The target is a plasmid mobilization protein from Eubacteriales.

Target sequence: MAKRNKAKVIRFTDEEWEHLNQEAMKAGVSKERFVRDAVAGIELTSKPPEELAALIKELNAIGNNINQIARIANSKHEITQQELTVVECLVKQIWEKVLEL

Starting binder sequence: SEEEKIKELMEEMIEHVEIVLEKIEEIEENVDLTEEEKEELEAIFDAFDDLKEYIEDAIEKGKLSGFTYVDIAQTFKALLIDFLEFKYKNIYPN

The predicted pose of the binder on its target:
Amino acid sequence: MAKRNKAKVIRFTDEEWEHLNQEAMKAGVSKERFVRDAVAGIELTSKPPEELAALIKELNAIGNNINQIARIANSKHEITQQELTVVECLVKQIWEKVLEL
Amino acid sequence: SEEEKIKELMEEMIEHVEIVLEKIEEIEENVDLTEEEKEELEAIFDAFDDLKEYIEDAIEKGKLSGFTYVDIAQTFKALLIDFLEFKYKNIYPN
Repeated sequence: MAKRNKAKVIRFTDEEWEHLNQEAMKAGVSKERFVRDAVAGIELTSKPPEELAALIKELNAIGNNINQIARIANSKHEITQQELTVVECLVKQIWEKVLEL
Repeated sequence: SEEEKIKELMEEMIEHVEIVLEKIEEIEENVDLTEEEKEELEAIFDAFDDLKEYIEDAIEKGKLSGFTYVDIAQTFKALLIDFLEFKYKNIYPN
């Protein structure tokens, strides 16, 4: 029989705590048992390292495009509406990638 | 007007920064980090917070130019890369 000799204090928000209470109640088990069963049965879906590295590469490419626009605008001492629109679009692309995390 | 559009873009960027700051706080609260990792993450948090203050100051002072927005966008992207590299190195090690 495995010994339960590891302990960690875990703090929850009120919302997280209420969710745990309700899920344990629905399952008909203690909160402690619910947590142990969830951990035993869960594989956390985390971003794999390869996916994160690819995202960083994409963000660097998008950022290089912003930098090119900035250099051109600085050399001519103006930014056109078209250039501003492109930068806005590139920022939206960056943000859409971040939201996937 | 152009200034109104730029103000809207800067306000939208504040919202983006605030969401990233919230994500950083979630890591600080929920992940066991070494002392060195905590210091690195705090520096990233402070940089995003500084960007937020810069944007707010620019709006208050009426610095509503396309150049200001481009500077903000460049800074946001650079800080975001720093944050993602922190996650890649320290939270998703391989």

Every structure here is computed, and every verdict on binding comes from a prediction about the interface, not from a measurement.

## Position 77

We begin by changing the binder's lysine 77 to serine, and the mutant is predicted to bind better. Lys77, on the binder's third helix, lies against the target's Gly63 and Ile94. Serine only grazes those two, along with nearby Leu59 and Ile66. Meanwhile, the binder's Gln74 gains contact with target Ala70, and its Ile81 lets go of target Ile56.

Why would a smaller side chain help? These surroundings are largely nonpolar, so a long, charged lysine may cost more to accommodate than it gives back. This mutant becomes the incumbent, the design we build on and compare against.

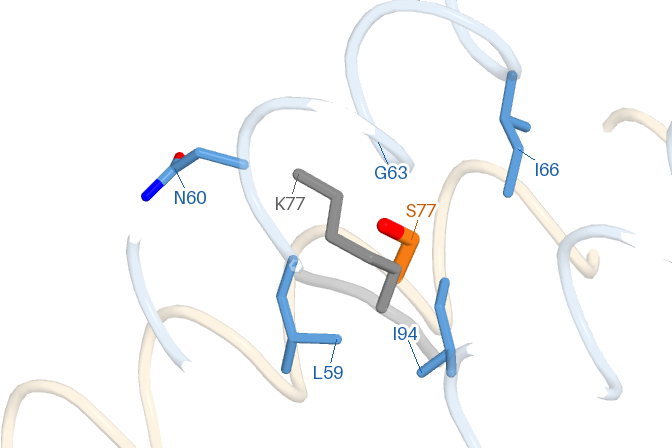
Lysine 77 to serine, with the old side chain in gray, the new one in orange, and target Leu59, Asn60, Gly63, Ile66 and Ile94 in blue. Each close-up shows one of several predicted models, with close polar atoms joined by dashes; only those that persist from model to model count as bonds in the text.

## Position 5

Next we take lysine 5 to arginine, and predicted binding stays about the same. On the binder's first helix, Lys5 forms a salt bridge with target Glu88. Arginine keeps it, hydrogen-bonds to target Gln81 and Thr85, and rests on target Leu84. That looks richer, but exposed polar groups already have good partners in water, which may be why nothing comes of it. We keep lysine.

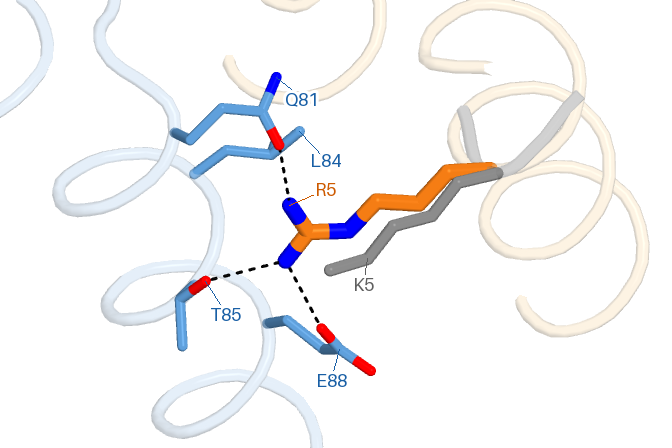
Lysine 5 to arginine, beside target Gln81, Leu84, Thr85 and Glu88.

## Positions 9 and 92

Now we pair leucine 9 to proline with tyrosine 92 to leucine, and the prediction shows no real change. In the first helix, proline touches target Glu88 just as leucine does, though the salt bridge from binder Lys5 disappears. In the binder's tail, Tyr92 lies on target Lys47 and Leu52, whereas leucine merely brushes Leu52. Proline usually strains a helix, so this tolerance is surprising, and the contacts don't explain it. Neither mutation is kept.

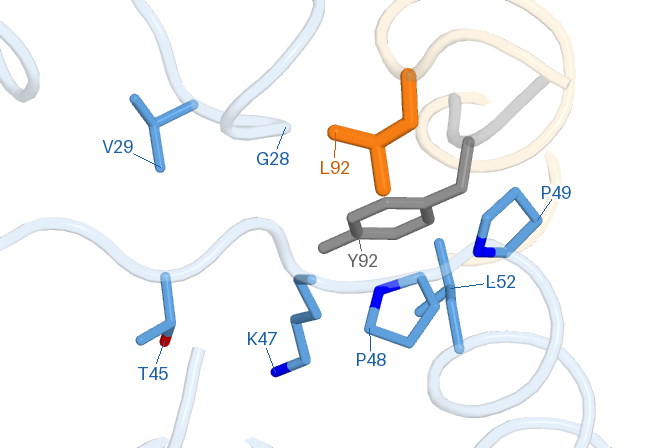
Tyrosine 92 to leucine, with nearby target residues including Lys47, Pro48, Pro49 and Leu52.

## Position 76

With phenylalanine 76 to methionine, the binder is expected to hold about as well as the incumbent. Both side chains reach from the third helix to target Trp95. A flexible, greasy chain apparently covers the tryptophan as adequately as a ring does. Phe76 stays.

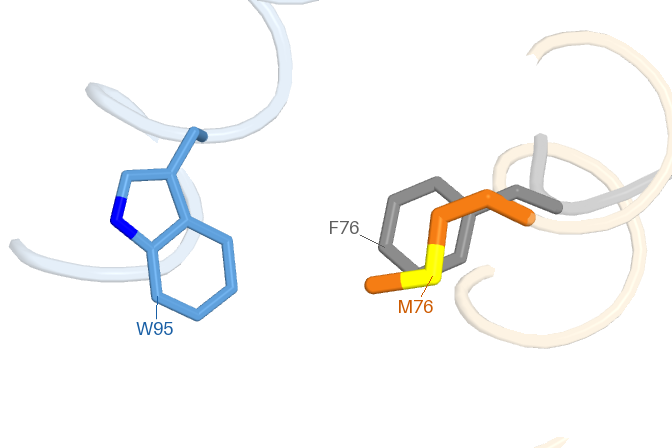
Phenylalanine 76 to methionine, next to target Trp95.

## Position 5 again

Changing lysine 5 to methionine leaves predicted binding essentially level. The salt bridge to target Glu88 goes, and methionine only skims target Gln81 and Leu84. The binder's Ile6 and Tyr69 also slip off target Leu84. Put this beside the arginine mutant: neither adding polar contacts nor removing the charge matters much, so this salt bridge seems dispensable. The incumbent stands.

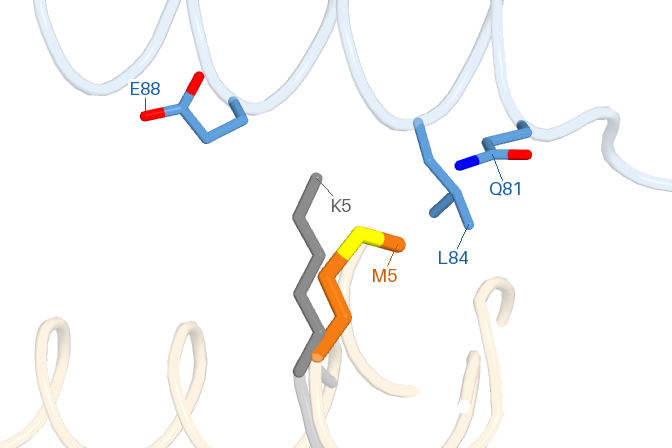
Lysine 5 to methionine, near target Gln81, Leu84 and Glu88.

## Position 66

We change glycine 66 to leucine, and the mutant is predicted to bind far worse. Gly66, in the third helix, sits just within reach of target Ile79 and Leu84. Leucine presses on both, which sounds like a good hydrophobic match. But on the first helix, binder Ile6 loses target Leu84, and binder Val20 loses target Trp95. The likely reading is that glycine permits a close approach, and leucine wedges the partners apart. We stay with glycine.

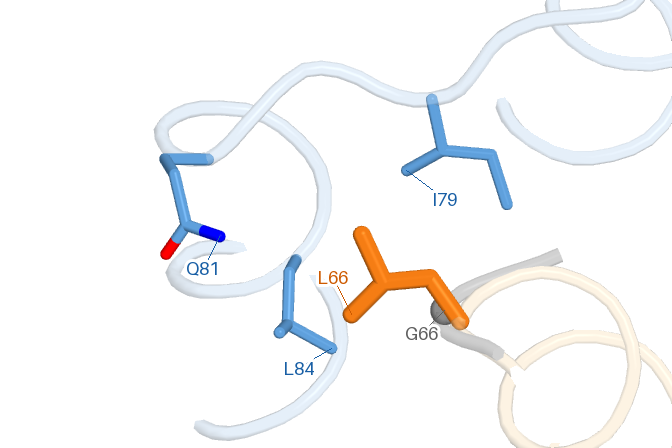
Glycine 66 to leucine, facing target Ile79, Gln81 and Leu84.

## Position 73

For alanine 73 to leucine, the prediction is worse binding. The binder's Ala73, further along the third helix, lightly touches target Ile66, Val87 and Val91. Leucine makes firmer contact with Ile66 and Val91, but look at the cost: binder Met13 comes off Val91, Val20 off target Trp95, and Tyr69 off target Leu84. The larger side chain seems to win its contacts by displacing others, and we drop it.

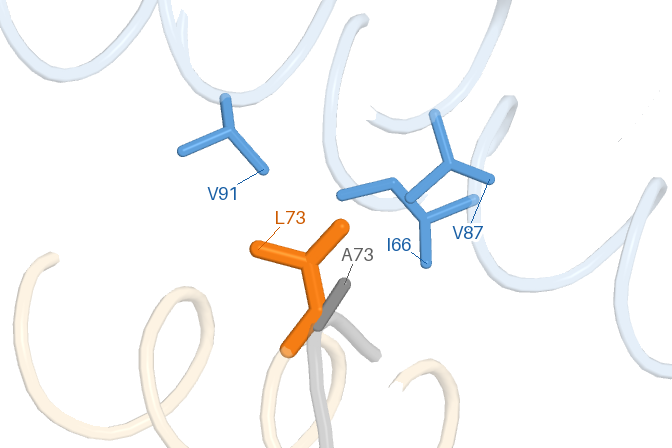
Alanine 73 to leucine, among target Ile66, Val87 and Val91.

## Position 70

Taking valine 70 to arginine gives a mutant predicted to bind far worse. The binder's Val70 nestles from the third helix against target Ala70, Ile79 and Val87, all nonpolar. Arginine keeps the first two and hydrogen-bonds to the backbone of Ala70, but gives up Val87. The binder's Phe67 also loses target Asn74, and its Gln74 loses target Ala70. A hydrogen bond is probably poor payment for forcing a long, charged group into a greasy pocket. The incumbent is unchanged.

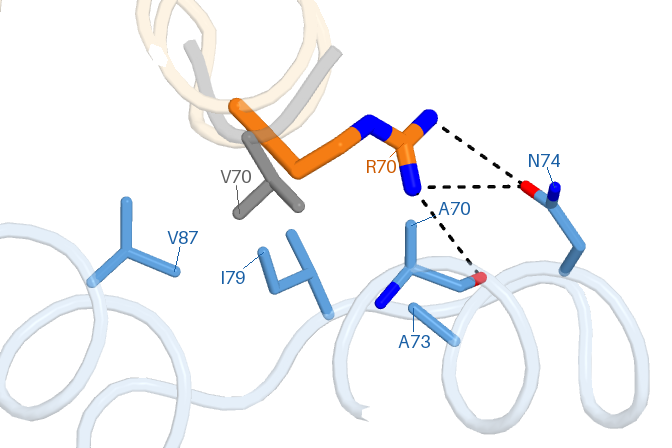
Arginine in place of valine 70, with target Ala70, Ala73, Asn74, Ile79 and Val87.

## Position 19

Isoleucine 19 to leucine makes no appreciable difference to predicted binding. Either isomer extends from the first helix onto target Trp95, and the other contacts hold steady. This spot seems indifferent to where the side chain branches, and Ile19 remains.

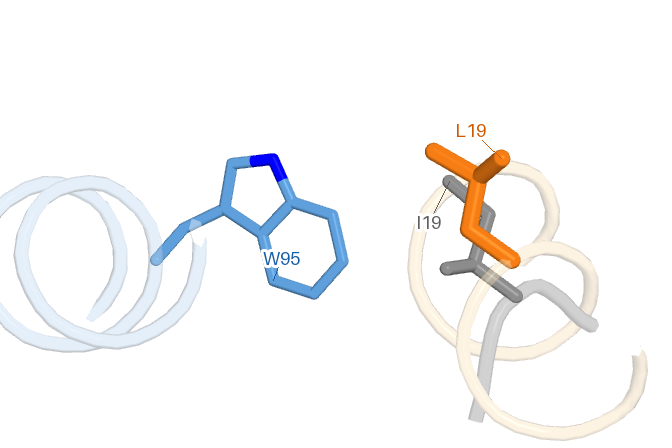
Isoleucine 19 to leucine, alongside target Trp95.

## Positions 73 and 76

Here we combine alanine 73 to glutamate with phenylalanine 76 to leucine, and the pair is predicted to bind worse. Glutamate pushes against target Ile66 and Val91, while leucine preserves the contact with target Trp95. Binder Met13 loses Val91, and a new hydrogen bond joins binder Lys23 to the backbone of target Leu101.

Glutamate is the natural suspect: it puts a charge among hydrophobic residues, and Met13 is displaced just as with leucine at 73. Still, this mutant cannot separate the two mutations, and we keep neither.

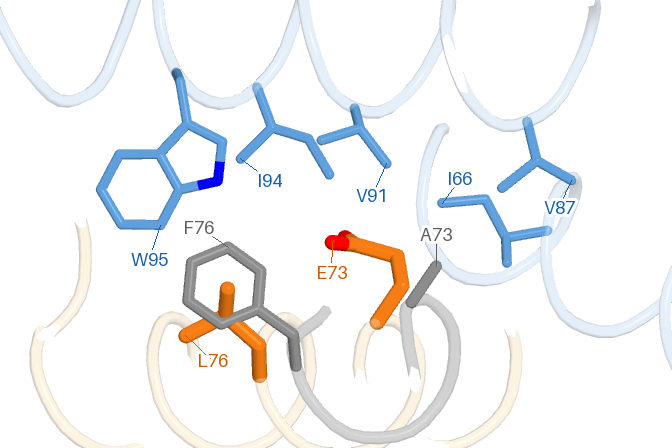
Alanine 73 to glutamate and phenylalanine 76 to leucine, with target Ile66, Val87, Val91, Ile94 and Trp95.

## Position 93

When we change proline 93 to tryptophan, predicted binding hardly moves. Pro93, in the binder's tail, just brushes target Ser46. Tryptophan makes only glancing contact with Thr45 and Ser46, and binder Tyr92 loses target Leu52. A big ring presumably offers little without a pocket to enter, so proline stays.

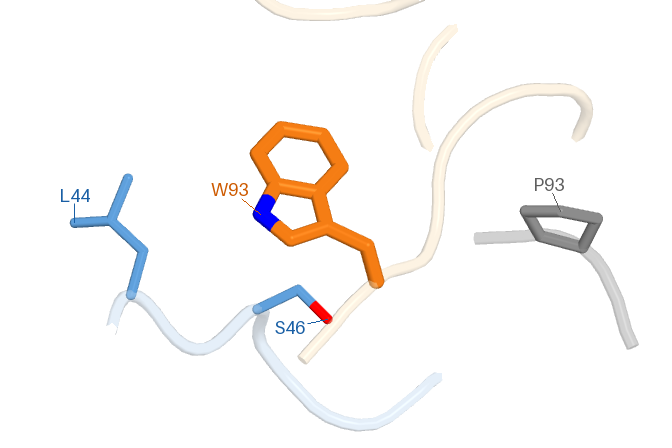
Proline 93 to tryptophan near target Leu44 and Ser46, with the old binder overlaid on the new pose.

## Positions 70 and 80

We now make valine 70 to isoleucine together with leucine 80 to valine, and this mutant is predicted to bind better. Isoleucine keeps valine's partners, target Ala70, Ile79 and Val87, with slightly more hydrocarbon to offer them. Further along the third helix, Leu80 rests on target Val98, and the shorter valine touches both Val98 and Ile94. The binder's Phe76 now reaches Ile94 too.

A little more volume at one site and a little less at the other may let the helix seat more snugly, though we cannot credit either mutation alone. Both go into the new incumbent.

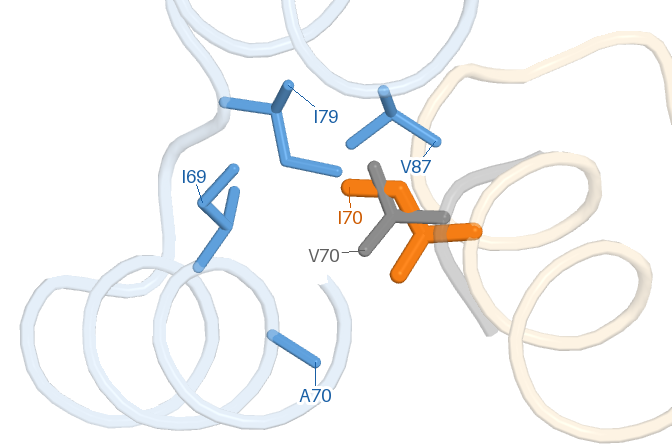
Valine 70 to isoleucine, surrounded by target Ile69, Ala70, Ile79 and Val87.

## Position 80

Changing the new valine 80 to tyrosine leads to worse predicted binding. Tyrosine retains target Val98 and reaches Leu59, but loses Ile94, while binder Gln74 picks up target Ile66. The site accepts leucine and valine, so a bulky ring tipped with a hydroxyl may be too large or too polar for it. Val80 is retained.

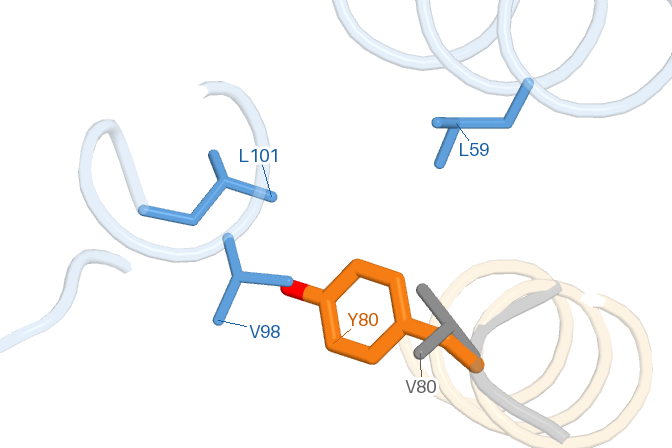
Valine 80 to tyrosine beside target Leu59, Val98 and Leu101, with the old binder superimposed on the new pose.

## Position 84

With leucine 84 to phenylalanine, the binder is predicted to bind better. Its Leu84, on the third helix, meets target Leu55, Ile56, Leu59 and Leu101. Phenylalanine keeps all of these and extends to Leu52, Lys97 and Val98, spanning two target helices. Around it, binder Val80 gains target Leu59, and binder Lys87 gains target Leu101.

Compare the added bulk at 66 and 73, which costs contacts elsewhere. Here the neighbors gain, suggesting a hydrophobic pocket with room to spare. This mutant takes over as the incumbent.

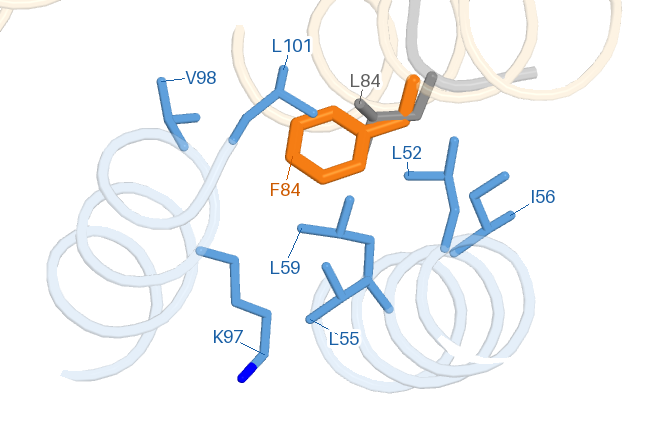
Leucine 84 to phenylalanine, amid target Leu52, Leu55, Ile56, Leu59, Lys97, Val98 and Leu101.

## Position 20

Valine 20 to arginine is predicted to bind much like the incumbent. From the first helix, Val20 only skims target Trp95 and Val98. Arginine lies along Val98 and hydrogen-bonds to the backbone of Val98 and Leu101, at the end of the target chain. The neighbors reshuffle: binder Glu12 and Met13 gain Trp95 while Ile19 loses it, and Lys23 moves from Val98 to Leu101. Gains and losses appear to cancel, and we keep valine.

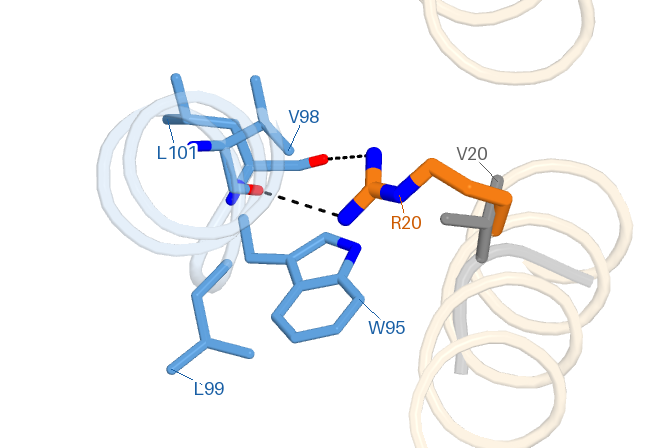
Valine 20 to arginine, near target Trp95, Val98, Leu99 and Leu101.

## Position 32

We change aspartate 32 to asparagine, and again predicted binding is about even. Asp32, in a binder loop, forms a salt bridge with target Lys8, whereas neutral asparagine finds no lasting partner. As at position 5, an outlying charge pair seems to contribute little. The mutation is not carried forward.

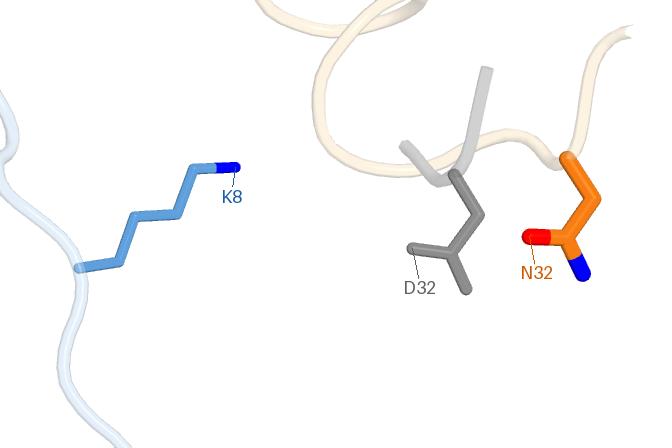
Aspartate 32 to asparagine, shown with target Lys8.

## What this target wants

The best design overall carries lysine 77 to serine, valine 70 to isoleucine, leucine 80 to valine and leucine 84 to phenylalanine. It is predicted to bind far better than the starting binder, with a confidently modelled interface.

Final binder sequence: SEEEKIKELMEEMIEHVEIVLEKIEEIEENVDLTEEEKEELEAIFDAFDDLKEYIEDAIEKGKLSGFTYIDIAQTFSALVIDFFEFKYKNIYPN

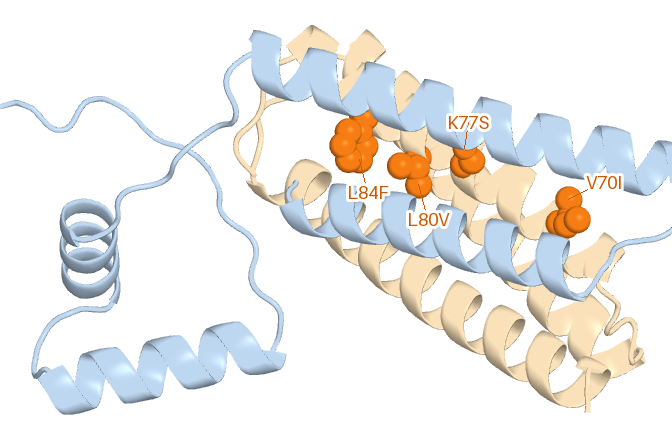
The whole final complex, with the target in pale blue, the binder in pale orange, and side chains that differ from the start as orange spheres.

The predictions favor a closely fitted, largely hydrophobic face on the binder's third helix. They prefer phenylalanine at 84, in the pocket around target Leu55, Leu59 and Val98. They like isoleucine at 70, against target Ala70, Ile79 and Val87, paired with valine at 80, against target Ile94 and Val98. Between and beside these, they favor small residues: Gly66, Ala73 and Ser77.

Binder positions 19 and 76 cover target Trp95, where more than one hydrophobic side chain serves. The binder's Phe67, Tyr69, Ile81 and Tyr88 also line the modelled interface, as does the hydrogen bond from its Gln74 to target Asn67, although no mutant tests them.

What should we avoid? The predictions disfavor bulk at 66 and 73, a long charged side chain at 70 or 77, and tyrosine at 80. They give little reward for outlying salt bridges, extra hydrogen bonds at the rim, or a larger residue in the tail. What they favor is nonpolar volume placed where this target has room for it.